Designing an antibody Fv against Acetobacter coenzyme PQQ synthesis protein D

An arginine stands on a helix of Acetobacter coenzyme PQQ synthesis protein D, its long, positively charged side chain set among acidic and small hydrophobic neighbours. This helix, with nearby residues and the start of the chain, forms the target site for an antibody Fv. All structures and outcomes here come from a structural model, so they are plausible predictions that no experiment has checked.

Target sequence: MNPEAVPRLHGVDGIRLAMAMTDTHQLSVGEGSEAVVVQLPPQARGIFPLIDGRNTVADLAVRLETRGVSASQFESVWRATVAVLAPCGLISISLPTP

Starting Fv: VH: QVQLQESGPGLVKPSETLSLTCTVSGFTGTNYEDHWVRQAPGKGLEWLGVIDDLRITKYNTPFTSRLTISVDTSKNQFSLKLSSVTAADTAVYYCARGRAGAILHWGQGTLVTVSS VL: EIVLTQSPDFQSVTPKEKVTITCRASQSISFFFHWYQQKPDQSPKLLIKHVSTLHSGIPSRFSGSGSGTDFTLTINSLEAEDAATYYCQQDNNGTATFGQGTKLEIK

Predicted complex (target, then binder):
């Protein structure tokens, strides 16, 4: 996990993604018969609105700490969330431009 | 680009309140944290507390009963008040601005002496 | 409360040599860990943020590493201008602490 990296969502904004997440912390990814249901950490719902293509991973972590999520919990949640969404093409992570 | 400047009295009597103001200038965005840090003569750095751009404050545990950090956004200022001071509070006081936990910009510091 | 303990407290070093300063935390901490340099009569200056990210304008001879409770600042080829006091800092859970400092002098 690189704290300076900048995550971006693709094809969906973070507020909509948070709203799409079910009460059992699942998302349906893809269309029609190709849709796949993925499981996410509960805290991912609070992270999605903060993914704006400008916040670094460290910025996200600070915001989650104000909501009672420790830095170590954030690392676990973040890694699990990226592991689910990156293969689906919903999230990418880049280094900030110099 | 971001500049911070401490201001306030350099001499404070024991039992009174130490009051300092930091004026912030230069370009700034969101996602910042404003800190007070002090350094007694010949000693190390001691973090006092922080106020962020959402006005959430946190204080170092020994100071929770005596310390108040506040902000005046109309003047681009944040302030420190430390009540019931003793000689042990004699130090150089720094204001500083950070982001994501790292303190990027420091004021020059102002010496405050607590003496009768 | 997380206590940071630096080692050594003081070191006298020859120019061009490699210098290693360690900082040990009383509890495991994530990436909210930073290094500062302070020269006499000056304000502190950020060297390295988030364990290993070199701050803008800092010479590449400085590097940081570590995880959990053990963190290291390295100066690969010491310059005379590096004579200063070095502080580690953490801000896990939004409350910060500094190490006690490591003073470097040039032989």

Numbering runs sequentially along each chain, and binder residues are marked heavy or light. At the start, heavy Asp53 and heavy Arg99 form salt bridges with target Arg63 and Asp59, respectively. Light Phe31 and Phe32 lie against the helix, and light His50 and Thr53 hydrogen-bond to target Glu4. Each mutant is made from, and compared with, the best design so far, called the template.

Q: What happens on changing light Lys49 to Asn?

A: Predicted binding is greatly reduced. This framework lysine only grazes target Glu4, yet the mutant has no reliable placement on the target. Losing a positive charge near the glutamate may matter, though so faint a contact hardly explains the size of the loss.

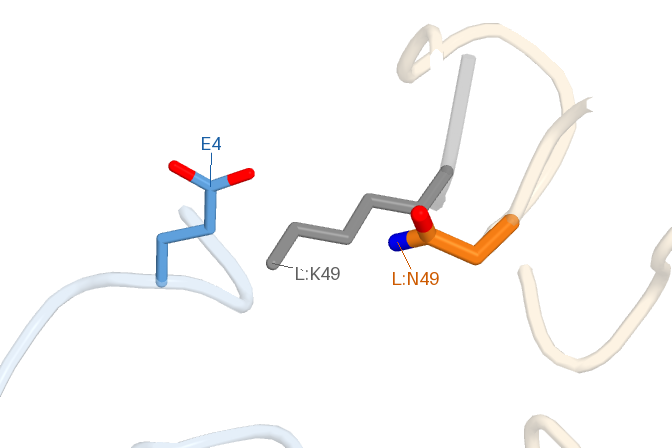
Light Lys49 to Asn, with the old side chain in gray, the new one in orange and target Glu4 in blue. Only one of the repeated predictions is pictured each time, with dashes for its possible hydrogen bonds; a bond that most other predictions lack is treated as absent in the text.

Q: How does heavy Leu54 to Ile, together with light Phe31 to Gly, fare?

A: The pair scores far below the template, and its binding position becomes uncertain. Heavy Leu54 just brushes target Arg63, whereas light Phe31 nestles among target Met1, Pro3, Ala58, Ala61 and Glu75. Stripping the ring from this mostly nonpolar patch is the likelier cause, but neither mutation is tested alone.

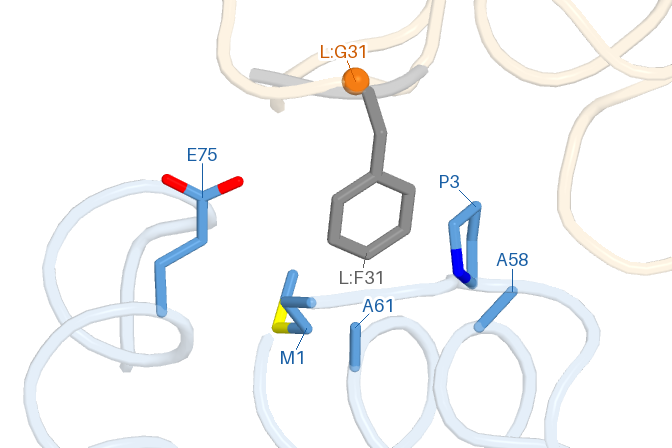
Light Phe31 to Gly, laid onto the template's pose, with target Met1, Pro3, Ala58, Ala61 and Glu75.

Q: What does light Asn93 to Tyr do?

A: It gives a predicted loss. Light Asn93 makes a backbone hydrogen bond to target Glu65, and the mutant cannot be placed with confidence. A bulky ring may be hard to fit into this part of CDR-L3.

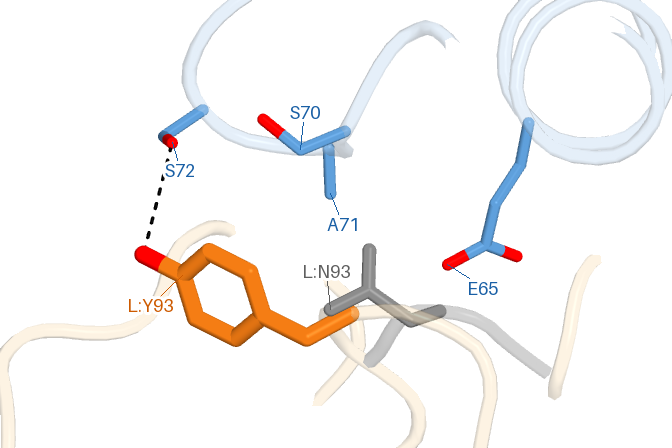
Light Asn93 to Tyr, with target Glu65, Ser70, Ala71 and Ser72.

Q: And heavy Tyr32 to Pro?

A: Predicted binding is improved, and this mutant becomes the template. Neither residue holds a lasting contact with the target, so contacts do not explain the gain. Proline restricts the backbone and might steady CDR-H1, where neighbouring heavy Asn31 hydrogen-bonds to target Asn55 and Arg63.

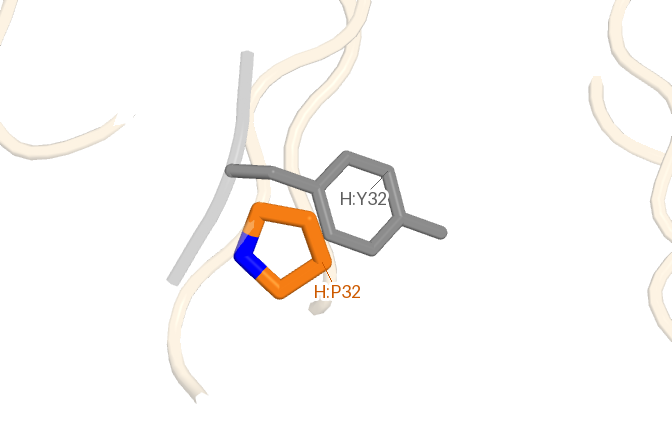
Heavy Tyr32 to Pro, with no target residue near enough to be drawn.

Q: What follows from heavy Ala100 to Gly plus light Phe31 to Ile?

A: The modelled interaction gets much weaker, with no dependable arrangement of the complex. In the template, heavy Ala100 rests against target Ala58 and Asp59. Glycine removes its methyl group, while isoleucine keeps light position 31 hydrophobic but replaces a flat ring with a branched chain. Either mutation, or both, could spoil the fit.

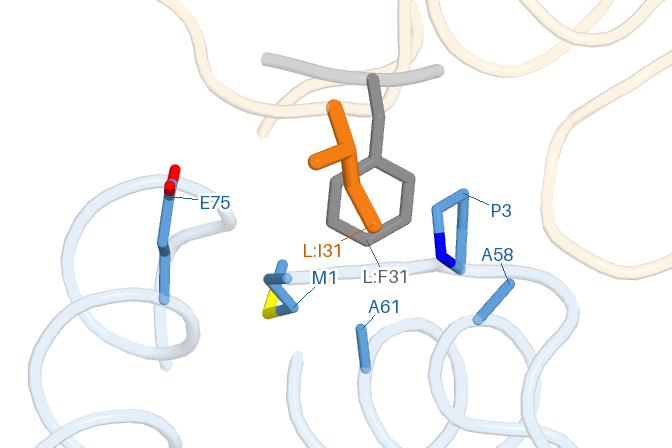
Light Phe31 to Ile, with target Met1, Pro3, Ala58, Ala61 and Glu75.

Q: What about light Asn93 to Gly with light Thr95 to Ile?

A: This is a predicted gain, and both mutations join the template. Light Gly93 keeps the backbone hydrogen bond to target Glu65, which evidently does not need the asparagine side chain. Light position 95 has no persistent target contact before or after, and heavy Ala100 loses touch with target Asp59. CDR-L3 may adopt a more suitable shape, but the credit cannot be assigned to either mutation.

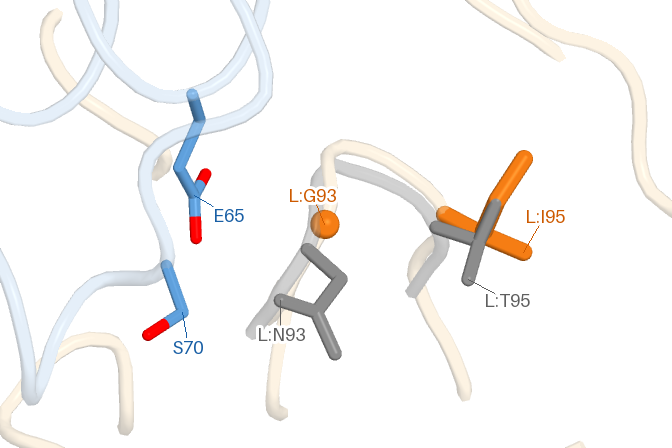
Light Asn93 to Gly and light Thr95 to Ile, with target Glu65 and Ser70.

Q: How do heavy Arg99 to Tyr and light Phe32 to Tyr perform together?

A: They bring a large predicted loss and leave the pose unresolved. Tyrosine cannot reproduce the salt bridge from heavy Arg99 to target Asp59. At light position 32, it adds a polar hydroxyl to a ring that lies against target Ala61, Val62, Glu65 and Ala71. Both are plausible costs.

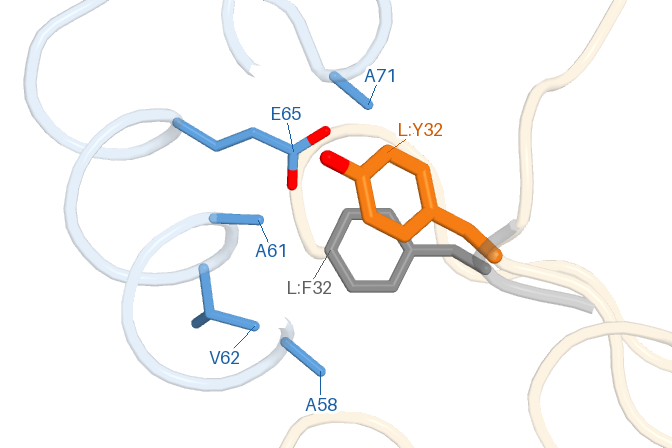
Light Phe32 to Tyr, laid onto the template's pose, with target Ala58, Ala61, Val62, Glu65 and Ala71.

Q: What is the effect of heavy Asp53 to Gly?

A: Predicted binding is reduced. The salt bridge to target Arg63 disappears, and glycine offers no stable contact in return. Heavy Asn31 also loses its hydrogen bonds to target Asn55 and Arg63, while light Asp91 comes near the like charge of target Glu65. Heavy Asp53 thus seems to support a wider polar network.

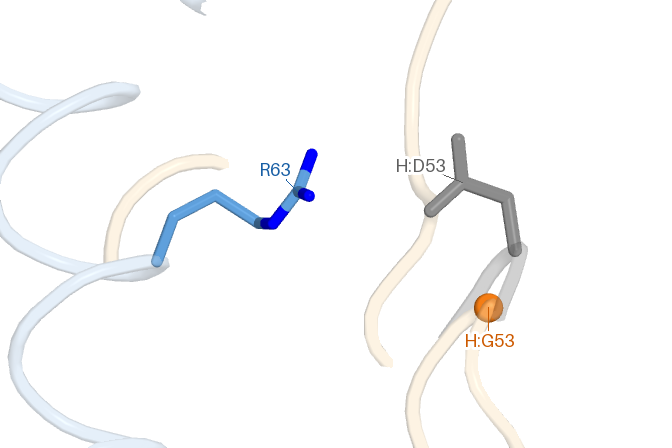
Heavy Asp53 to Gly, with target Arg63.

Q: How does heavy Asn31 to Trp compare?

A: It scores below the template. Tryptophan spreads over target Leu50, Asn55, Asp59 and Arg63, and heavy Ala100 regains contact with target Asp59, but the hydrogen bonds to target Asn55 and Arg63 are gone. On this polar patch, extra packing apparently does not repay their loss.

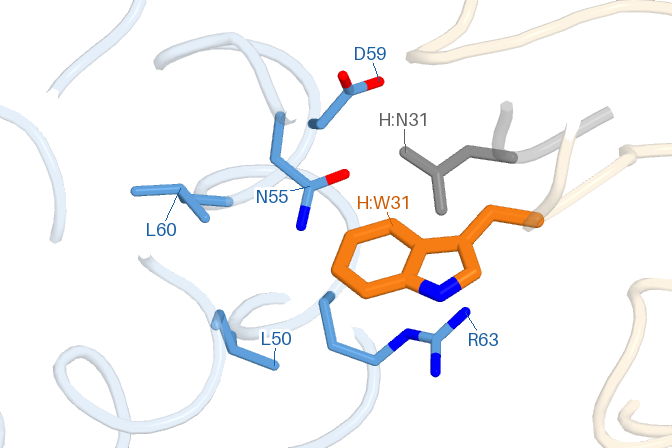
Heavy Asn31 to Trp, with target Leu50, Asn55, Asp59, Leu60 and Arg63.

Q: What comes of light Phe31 to Tyr?

A: Predicted binding falls sharply. The ring still meets target Met1, Ala61 and Glu75, but leaves Pro3 and Ala58 and reaches Ala71. Next door, light Ser30 loses its contact with target Ala71 and its hydrogen bond to target Glu75. Making room for the hydroxyl probably shifts the ring out of a closely fitted seat.

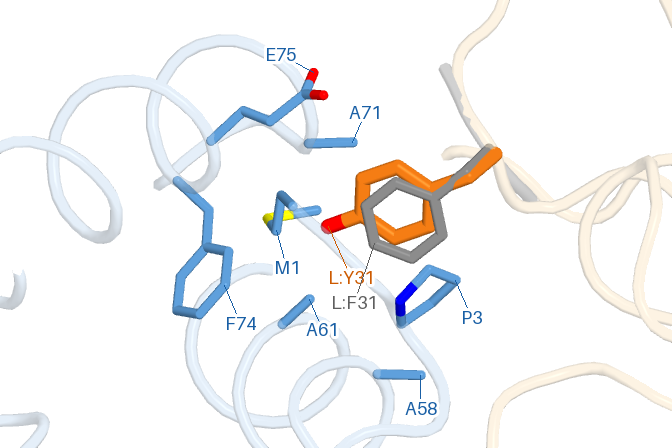
Light Phe31 to Tyr, with target Met1, Pro3, Ala58, Ala61, Ala71, Phe74 and Glu75.

Q: And light His50 to Ala?

A: The result is a large predicted loss, with no trustworthy pose. The histidine leans on target Pro3 and Glu4 and hydrogen-bonds to the glutamate. Alanine's methyl group cannot make that bond and is probably too short to preserve the packing.

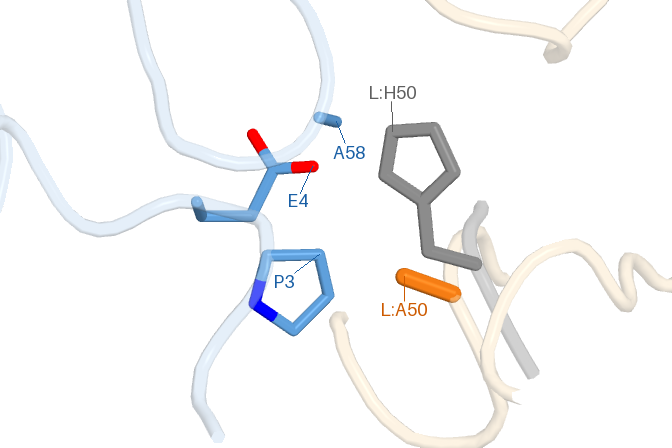
Light His50 to Ala, with target Pro3, Glu4 and Ala58.

Q: What does heavy Ala100 to Met do?

A: The modelled interaction becomes far weaker. The alanine sits directly against target Ala58, and the mutant finds no clear binding position. There is probably too little room beside the helix for a long side chain.

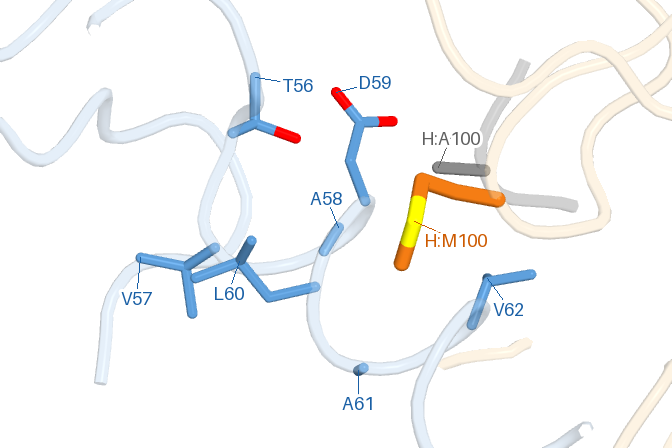
Heavy Ala100 to Met, with target residues Thr56 through Val62.

Q: How does heavy Gly101 to Arg fare?

A: It scores above the template and replaces it. Where glycine only skims target Val62, arginine lies against it and forms a salt bridge with target Glu65. A long aliphatic stem with a charged tip suits such neighbouring nonpolar and acidic residues. This appears to outweigh the contacts lost between heavy Ile56 and target Thr66, and between light Phe32 and target Glu65.

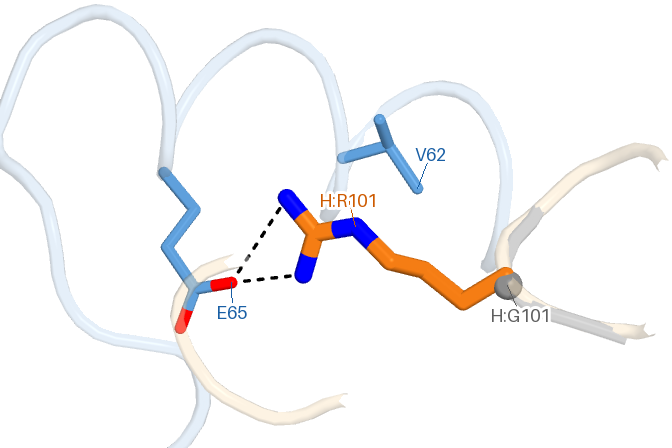
Heavy Gly101 to Arg, with target Val62 and Glu65.

Q: What happens with light Phe32 to His?

A: Predicted binding is reduced. Close packing against target Ala61 and Val62 gives way to glancing contacts with Ala61, Glu65 and Ala71. Heavy Arg101 loses its salt bridge, light Phe31 loses target Glu75, and light Asp91 approaches the similarly charged target Glu65. Heavy Ile56 and light His50 do pick up target Thr66 and Ala58, respectively, but the smaller, more polar ring seems a poorer match for this hydrophobic face.

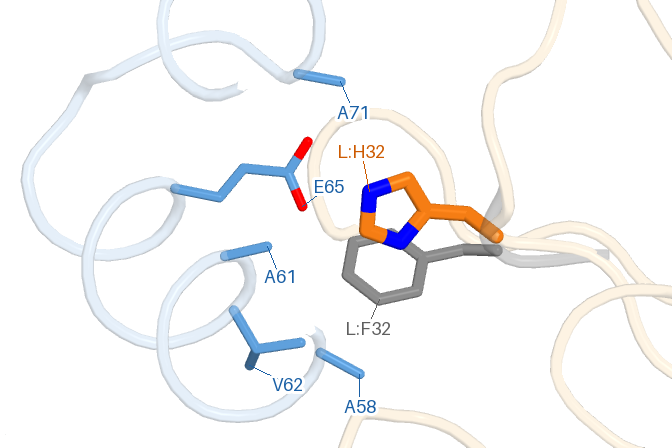
Light Phe32 to His, with target Ala58, Ala61, Val62, Glu65 and Ala71.

Q: What about light Phe31 to Glu combined with light Lys49 to His?

A: The mutant scores far below the template, and its placement is uncertain. Glutamate would put a negative charge on a largely nonpolar patch beside target Glu75, while histidine gives up most of the positive charge near target Glu4. Their separate contributions are unknown.

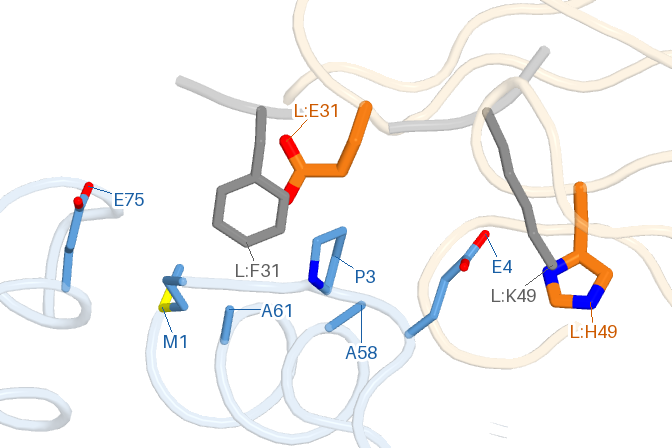
Light Phe31 to Glu and light Lys49 to His, with target Met1, Pro3, Glu4, Ala58, Ala61 and Glu75.

The best design overall carries heavy Tyr32 to Pro, heavy Gly101 to Arg, light Asn93 to Gly and light Thr95 to Ile. Its predicted binding is greatly improved over the start, and its interface is modelled with confidence.

Final Fv: VH: QVQLQESGPGLVKPSETLSLTCTVSGFTGTNPEDHWVRQAPGKGLEWLGVIDDLRITKYNTPFTSRLTISVDTSKNQFSLKLSSVTAADTAVYYCARGRARAILHWGQGTLVTVSS VL: EIVLTQSPDFQSVTPKEKVTITCRASQSISFFFHWYQQKPDQSPKLLIKHVSTLHSGIPSRFSGSGSGTDFTLTINSLEAEDAATYYCQQDNGGIATFGQGTKLEIK

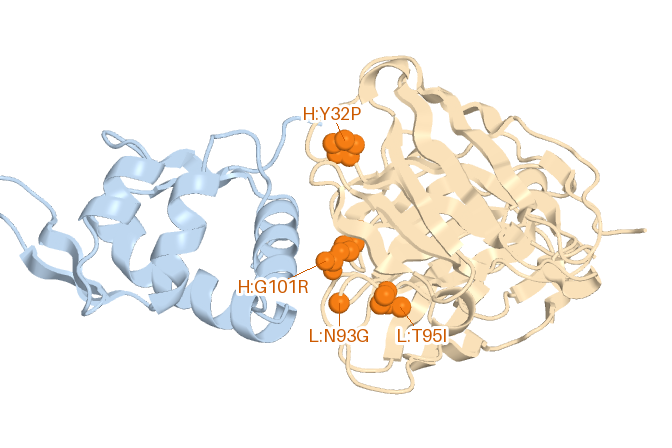
The whole final complex, with the target in pale blue, the binder in pale orange and the side chains that differ from the start as orange spheres.

Against this target, the predictions favor a heavy chain that complements the charges along the helix: heavy Asp53 for target Arg63, heavy Arg99 for target Asp59, and heavy Arg101 for target Glu65. They also favor a hydrogen-bonding asparagine at heavy position 31, proline beside it, and a small side chain at heavy position 100. In the light chain, they favor phenylalanines at positions 31 and 32 to cover the nonpolar surface of target Pro3, Ala58, Ala61 and Val62. Light His50 and Lys49 are preferred near target Glu4, and light Gly93 and Ile95 are supported only as a pair.

The predictions argue against removing polar partners, adding bulk at heavy positions 31 and 100 or light position 93, and making the light-chain rings more polar. Light Phe31 looks especially sensitive, since even an added hydroxyl brings a large predicted loss.